# Mutations in an antibody Fv designed against an Enterobacteriaceae stress response protein

## The sequences and the site

The target is a stress response protein from Enterobacteriaceae, possibly a single domain of it: MQKKMTVDFANTMHDGASVSLRGNLISHKGEDRYVFRDKSGEINVVIPAAVFDGREVQPDQMINISGSLDKKSAPAVVRVTHLQK

The starting binder is an antibody Fv, comprising heavy chain (HC) and light chain (LC) variable domains: VH: DVQLQESGPSLVKPSQTLSLTCSVTGDSIREHGNSWIRKFPGNRLEYMGYVSYTGSTKYNPSLKSRISITRDTSKNQYYLDLNSVTTEDTATYYCANNYLEYWGQGTLVTVSA VL: DIVLTQSPATLSVTPGNSVSLSCRASQSIDKALHWYQQKSHESPRLLIKFASKLASGIPSRFSGSGSGTDFTLSINSVETEDFGMYFCQQSEEGLTTFGGGTKLEIK

Co-folded model of the target and the binder:
């Protein structure tokens, strides 16, 4: 069972850590890159088109995402493998 | 680097539509979204609404259906229209990005007969 | 709507001394509270994001704390350029709202 964590906490985790977040996509940085925000902070995320699976996500729609934290380059990103409205 | 600048009339008559433009340089408007905020005499700030990077909008209920925020992505511009203004709409109007990190200089709009 | 109440309305301070400004939310907003400075004839300037994260280019004498409903902006060793208005802003619920402001003035 995977608990939802805050963005602030996710930013403290080690490279490769599994993360599960709930919040909003507030900016599109081009390609598959977005800014994800919750009540604690912001984090860059990579969400491939296949993960959206033809769904549209508006900035005011809260979503659940999960994936892995990648800290190999700055700034850190979450590589999203699952997205649920 | 992001710069925002408001432009439009400084004087509007009651019952007219206040129309302002926010010009953005340094970033595409589709990356940040844009917000309009106003400051009344007496230093009270009111968030008016936004248009997001997807083009969706959300407005302050206190402005009812008087407000419209639109954009032209080919010009990197956002637009504010406020209908049926009264002297109570006299304020300095700011545009800002969605995170309210970058603000324009502000433009004073006076509504007077 | 979430109401943000700032206190005091005016705070007089001698340069070199430290101060704390209060912002209280009408309901819990976790860390979704941000602080702005606005000097005369200038636009608001972001100081603190998410209760405690210093914005880019802001001097380290500014700091923020709090979570939930009670938030504090602290200025360690106030400088003459720090005088002006300070606003808190919430980003948790619905449209964003601002506090009524605290005026920081010399004395």
């Amino acid at each position: 069972m995977q608990k939802k964590m805050t963005v602030d906490f996710a930013n403290t985790m080690h490279d490769g850590a599994s993360v599960s977040l709930r919040g909003n996509l507030i900016s599109h940085k081009g390609e598959d890159r977005y800014v994800f925000r919750d009540k604690s902070g912001e984090i860059n995320v990579v969400i491939p088109a296949a993960v959206f699976d033809g769904r549209e996500v508006q900035p005011d729609q809260m979503i659940n995402i999960s994936g892995s934290l990648d800290k190999k380059s700055a700034p850190a990103v979450v590589r999203v493998t699952h997205l649920q409205k | 680097d992001v710069q925002l600048q408001e432009s439009g009339p400084s004087l509007v008559k009651p019952s007219q539509t206040l129309s302002l433009t926010c010009s953005v340089t340094g970033d595409s408007i589709r990356e940040h979204g844009n917000s309009w905020i106003r400051k009344f005499p007496g230093n009270r700030l009111e968030y008016m609404g936004y248009v997001s990077y997807t083009g969706s909008t959300k407005y302050n209920p206190s402005l009812k259906s008087r407000i419209s925020i639109t954009r032209d992505t080919s010009k990197n511009q956002y637009y504010l229209d406020l209908n049926s203004v009264t002297t109570e709409d006299t304020a300095t109007y700011y545009c800002a990005n969605n995170y309210l990190e970058y603000w324009g200089q502000g433009t004073l709009v006076t509504v007077s007969a | 709507d979430i109401v943000l109440t700032q206190s005091p309305a005016t705070l007089s301070v001698t340069p070199g001394n430290s101060v704390s400004l209060s912002c209280r939310a009408s309901q819990s907003i976790d860390k979704a509270l941000h602080w702005y400075q606005q000097k005369s004839h200038e636009s608001p300037r972001l100081l603190i994001k998410f209760a405690s994260k210093l914005a880019s280019g802001i001097p380290s004498r500014f700091s923020g704390s709090g979570s939930g409903t009670d938030f504090t902006l602290s200025i360690n060793s106030v400088e003459t350029e720090d005088f002006g208005m300070y606003f808190c802003q919430q980003s948790e619920e619905g449209l964003t709202t601002f506090g009524g402001g605290t005026k920081l003035e010399i004395k």

Numbering runs sequentially along each chain rather than following an antibody scheme. Binder residues are labelled HC or LC, and all others belong to the target. Every structure and binding outcome described here is computed, and none is measured in an assay.

In the starting model, the HC loops meet the target strand from Leu25 to His28, along with Gln58 and Pro59 in a loop. The LC meets the stretch from Arg37 to Glu42, which turns through Lys39 and Ser40, and reaches Asp8 in a helix. Each candidate is made from, and compared with, the best design so far.

## HC p.Ser52Gln and HC p.Tyr53Phe

Both positions lie in CDR-H2. HC Ser52 rests on target Pro59, while HC Tyr53 lies across Leu25, Ile26, Ser27, His28 and Pro59. Given the two mutations, the candidate is expected to fall far short of the starting design in binding.

The model finds no reliable placement for it. Glutamine may crowd the proline, or the ring may need the hydroxyl that phenylalanine lacks, but the pair cannot distinguish these explanations.

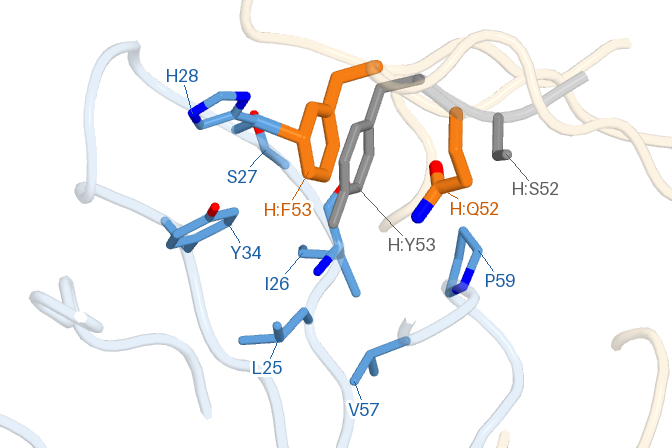
HC p.Tyr53Phe and HC p.Ser52Gln near target Leu25 to His28 and Pro59, with old side chains in gray, new ones in orange and target residues in blue. Each close-up shows one of several predicted models, with close polar atoms joined by dashes; the description keeps to bonds found in a majority of the models.

## HC p.Tyr53Asn and LC p.Lys53Gln

This candidate changes the same tyrosine together with LC Lys53, a CDR-L2 residue that forms a salt bridge with target Asp8. It is predicted to associate far less readily than the starting design.

Its pose is again uncertain. A broad aromatic surface and a positive charge disappear together, and either loss could account for the result.

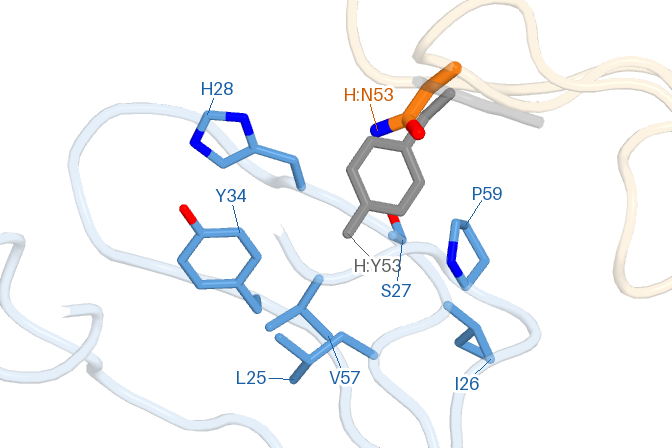
HC p.Tyr53Asn, laid onto the earlier design's pose, near target Leu25 to His28 and Pro59.

## LC p.Glu92Asp

LC Glu92, in CDR-L3, lies against target Lys39 and pairs with its charge. With aspartate here, the binder is predicted to bind better, and this candidate becomes the best design so far.

The packing and salt bridge both persist, and HC His32 now touches target Ser27. A shorter acid may hold the lysine with less flexibility to lose, although the nearly unchanged contacts do not establish the cause.

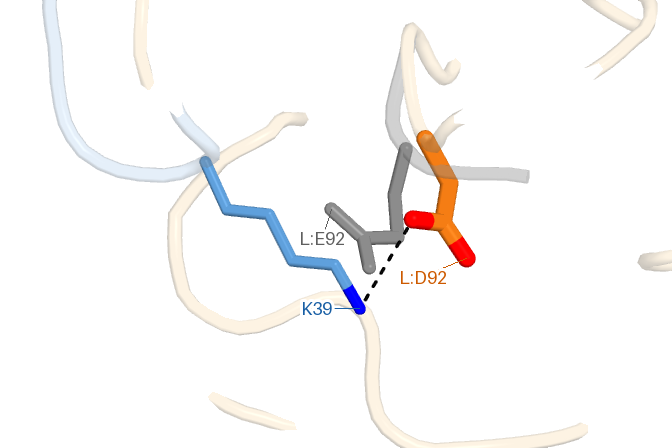
LC p.Glu92Asp beside target Lys39.

## LC p.Lys31Asn

In the best design so far, LC Lys31 of CDR-L1 forms a salt bridge with target Asp8. Given asparagine, the candidate is expected to bind far more weakly.

No dependable pose emerges. The charge is gone, but the side chain is also shorter and has different backbone preferences, so the fall cannot simply be assigned to the salt bridge.

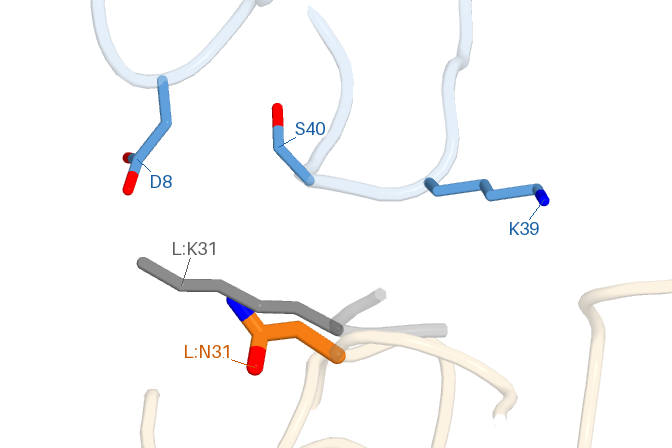
LC p.Lys31Asn near target Asp8, Lys39 and Ser40.

## LC p.Glu93Asn

LC Glu93, in CDR-L3, leans on target Met62. The asparagine candidate is predicted to associate about as readily as the best design so far, and is not adopted.

The new residue makes no consistent target contact, and HC His32 leaves Ser27. Neither contact, nor a negative charge at this position, appears essential.

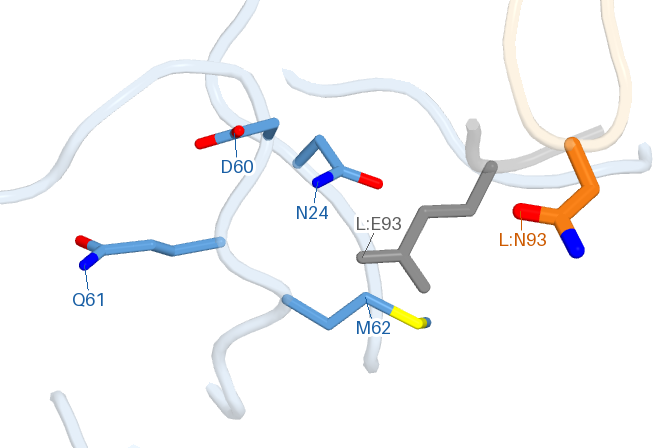
LC p.Glu93Asn near target Asn24, Asp60, Gln61 and Met62.

## LC p.Phe50Leu

The ring of LC Phe50, in CDR-L2, covers target Arg37, Lys39, Ser40, Gly41 and Glu42. If the binder is given leucine here, it is predicted to bind much worse.

The model cannot place this candidate with confidence. Leucine is hydrophobic but branched, and probably cannot reproduce the fit of a flat ring against the turn, where glycine leaves the backbone accessible.

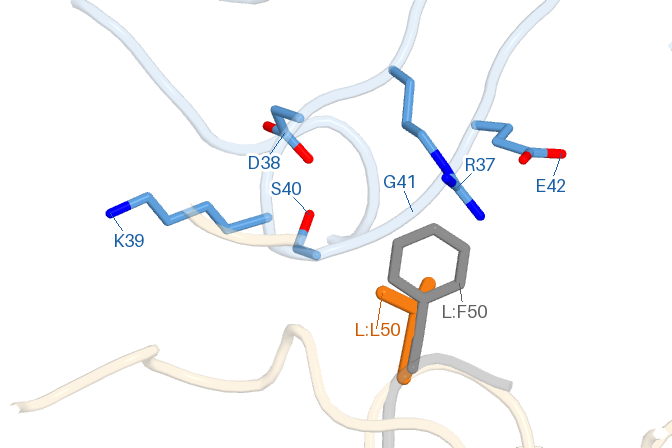
LC p.Phe50Leu, laid onto the earlier design's pose, near target Arg37 to Glu42.

## LC p.Phe50His

Histidine offers a different ring in place of the phenylalanine that covers the target's turn. This candidate is expected to fall far short of the best design so far in binding.

Its placement is also unresolved. Imidazole is flat but smaller and more polar, which, taken with leucine, suggests that the site needs both a broad face and a nonpolar one.

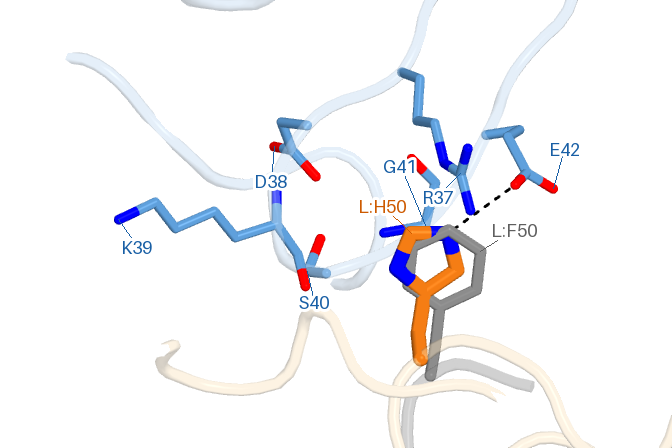
LC p.Phe50His near target Arg37 to Glu42.

## HC p.Tyr53Ala

Here HC Tyr53, which touches target Ile26, Ser27, His28 and Pro59 in the best design so far, is changed alone. The alanine candidate is predicted to associate far less readily.

No convincing pose remains. This isolates the tyrosine as an important residue, probably because it spans the strand and the neighbouring loop as a methyl group cannot. Whether its hydroxyl matters separately remains open.

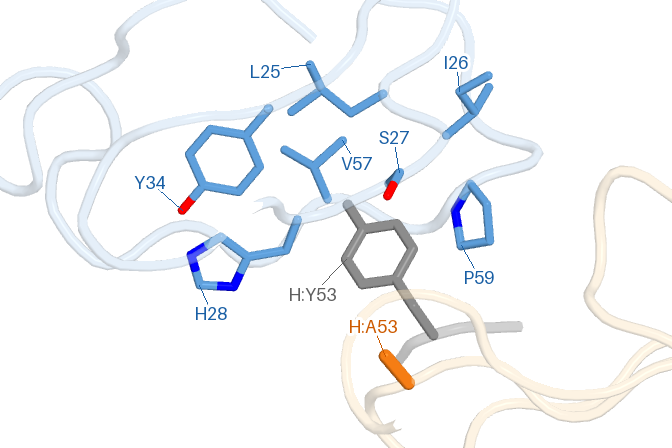
HC p.Tyr53Ala near target Leu25 to His28 and Pro59.

## LC p.Glu93Arg

This mutation reverses the charge of the glutamate that rests on target Met62. With arginine, the binder is expected to bind worse than the best design so far.

The new positive charge sits close to target Lys39, and HC Thr54 loses a contact with Pro59. Since neutral asparagine is tolerated, repulsion from the lysine is a better explanation than loss of the acid.

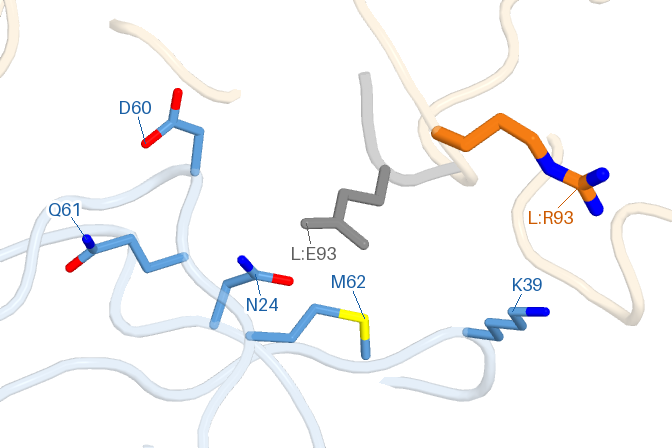
LC p.Glu93Arg near target Lys39 and Asp60 to Met62.

## LC p.Lys31Leu

Leucine replaces the CDR-L1 lysine that pairs with target Asp8. The candidate is expected roughly to equal the best design so far in binding, and is not carried forward.

LC Leu31 packs against Ser40, and its backbone hydrogen bonds to that of Lys39, while HC His32 loses Ser27. The salt bridge thus seems dispensable. Leucine shares with lysine a hydrocarbon portion that asparagine largely lacks, which may explain their different outcomes.

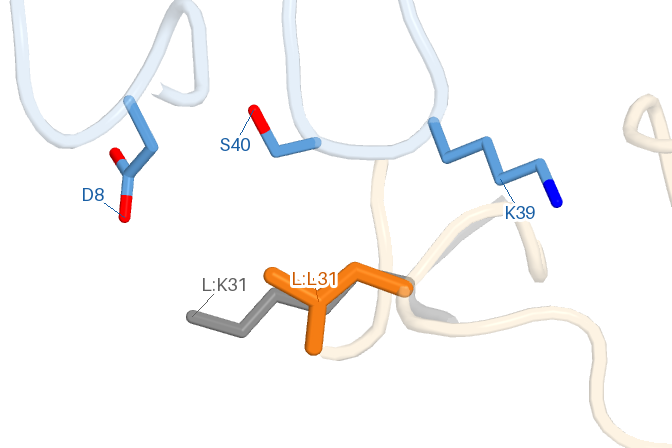
LC p.Lys31Leu near target Asp8, Lys39 and Ser40.

## HC p.Glu31Lys and HC p.Tyr99Leu

HC Glu31, in CDR-H1, shares a backbone hydrogen bond with target His28, and HC Tyr99, in CDR-H3, lies on Ile26. The double mutant is predicted to associate about as readily as the best design so far, which is retained.

HC Lys31 keeps that bond, adds another from its backbone to Ser27, and packs against His28 and Lys29. HC Leu99 still covers Ile26. Elsewhere, HC Ser56 gains a hydrogen bond to Gln58 and HC His32 loses Ser27. Backbone bonding may make HC position 31 tolerant of charge reversal, although the two mutations could also offset each other.

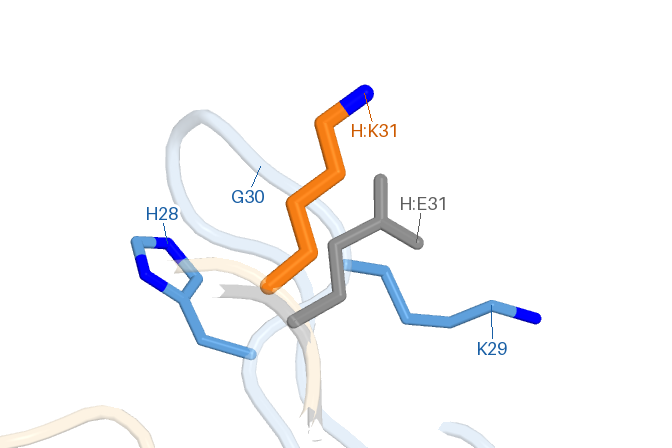
HC p.Glu31Lys near target His28, Lys29 and Gly30.

## LC p.Phe50Ser

A small hydroxyl side chain now replaces the ring lying over target Arg37 and Lys39 to Glu42. Given serine, the binder is predicted to bind much worse.

The model settles on no reliable pose. Serine would leave most of the turn uncovered, consistent with the need for a broad nonpolar face inferred from leucine and histidine.

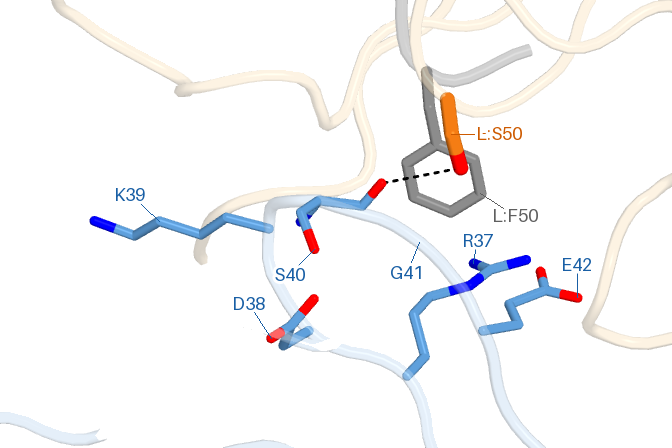
LC p.Phe50Ser near target Arg37 to Glu42.

## HC p.Gly33Ile

HC Gly33, in CDR-H1, makes no consistent contact with the target. Given isoleucine, the candidate is expected to surpass the best design so far by a wide margin, and it takes that place.

HC Ile33 packs against target Ile26 and Pro59, probably filling a gap between these nonpolar residues and excluding water. Its neighbours adjust as well. HC Tyr53 now touches Leu25 and hydrogen bonds to its backbone, HC Thr54 shifts its packing from Pro59 to Gln58, and HC His32 releases Ser27.

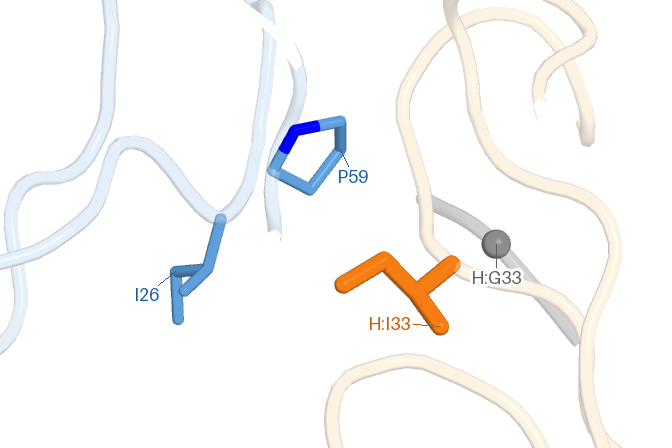
HC p.Gly33Ile beside target Ile26 and Pro59.

## HC p.Tyr99Ala and LC p.Asp30Glu

HC Tyr99 now contacts target Ile26 and Arg37, while LC Asp30, in CDR-L1, rests against Lys39. The candidate with both mutations is predicted to associate more readily, and becomes the best design so far.

HC Ala99 only grazes Arg37 and Glu42, whereas LC Glu30 keeps its packing and adds a salt bridge to Lys39. The longer acid plausibly reaches the lysine's charge better, and HC Ile33 may make the tyrosine's cover of Ile26 redundant. Neither mutation is tested alone, so the gain belongs to the pair.

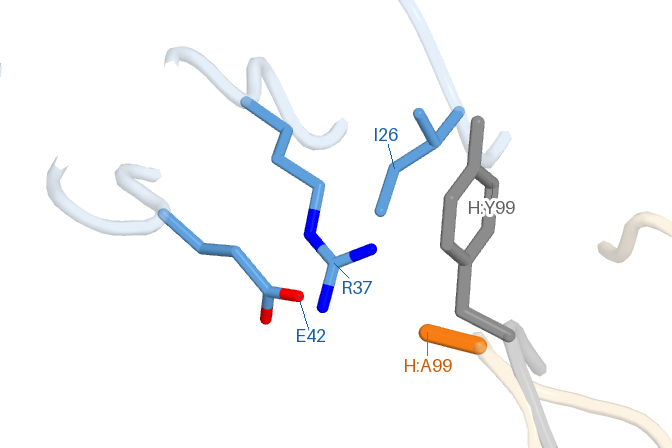
HC p.Tyr99Ala near target Ile26, Arg37 and Glu42.

## HC p.Arg30Thr and LC p.Lys31Arg

HC Arg30, in CDR-H1, only brushes target His28, and LC Lys31 by now has just marginal contact with Asp8, Lys39 and Ser40. With both mutations, the binder is expected to bind much as the best design so far does, and neither is kept.

HC Thr30 remains peripheral, while LC Arg31 forms a backbone hydrogen bond with Lys39. Neither side chain acquires a substantial contact, which may explain the similar outcome.

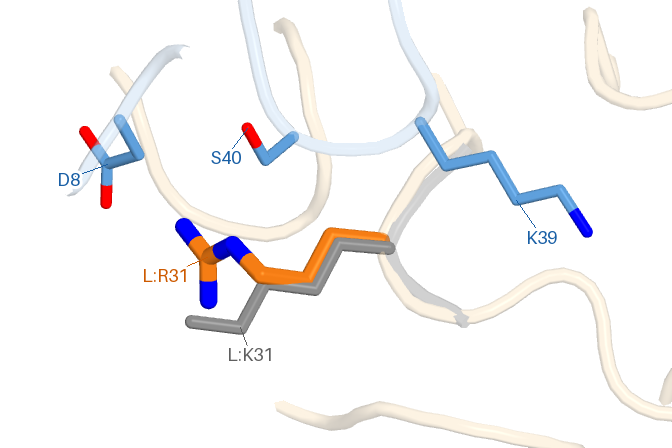
LC p.Lys31Arg near target Asp8, Lys39 and Ser40.

## The resulting design

The best design overall carries HC p.Gly33Ile, HC p.Tyr99Ala, LC p.Asp30Glu and LC p.Glu92Asp: VH: DVQLQESGPSLVKPSQTLSLTCSVTGDSIREHINSWIRKFPGNRLEYMGYVSYTGSTKYNPSLKSRISITRDTSKNQYYLDLNSVTTEDTATYYCANNALEYWGQGTLVTVSA VL: DIVLTQSPATLSVTPGNSVSLSCRASQSIEKALHWYQQKSHESPRLLIKFASKLASGIPSRFSGSGSGTDFTLSINSVETEDFGMYFCQQSDEGLTTFGGGTKLEIK

Its interface is modelled with confidence, and it is predicted to bind far better than the starting design.

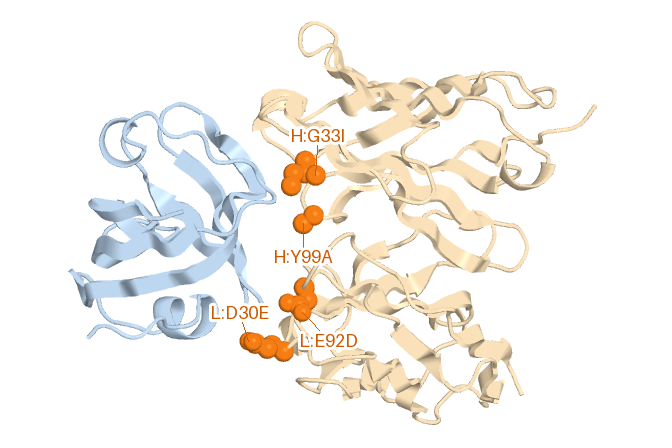
The whole final complex, with the target in pale blue, the binder in pale orange and side chains that differ from the start as orange spheres.

## What the target wants from a binder

The predictions favor close cover of two patches. Around target Ile26 and Pro59, they favor a branched hydrophobic residue, HC Ile33, together with HC Tyr53, whose ring spans the patch and which hydrogen bonds to the Leu25 backbone. HC Thr54 and HC Ser56 add hydrogen bonds to Gln58. Over the turn from Arg37 to Glu42, they favor the flat, nonpolar ring of LC Phe50, with acids at LC positions 30 and 92 pairing with Lys39. LC Lys53 supplies a salt bridge to Asp8, though its contribution is never isolated.

The predictions disfavor shrinking HC Tyr53, replacing LC Phe50 with a smaller aliphatic or polar residue, and placing a positive charge near Lys39 at LC position 93. LC position 31 needs no charge, but appears to prefer a side chain with some hydrocarbon length to asparagine. HC positions 30, 31 and 99 seem more permissive, although that evidence comes only from paired mutations.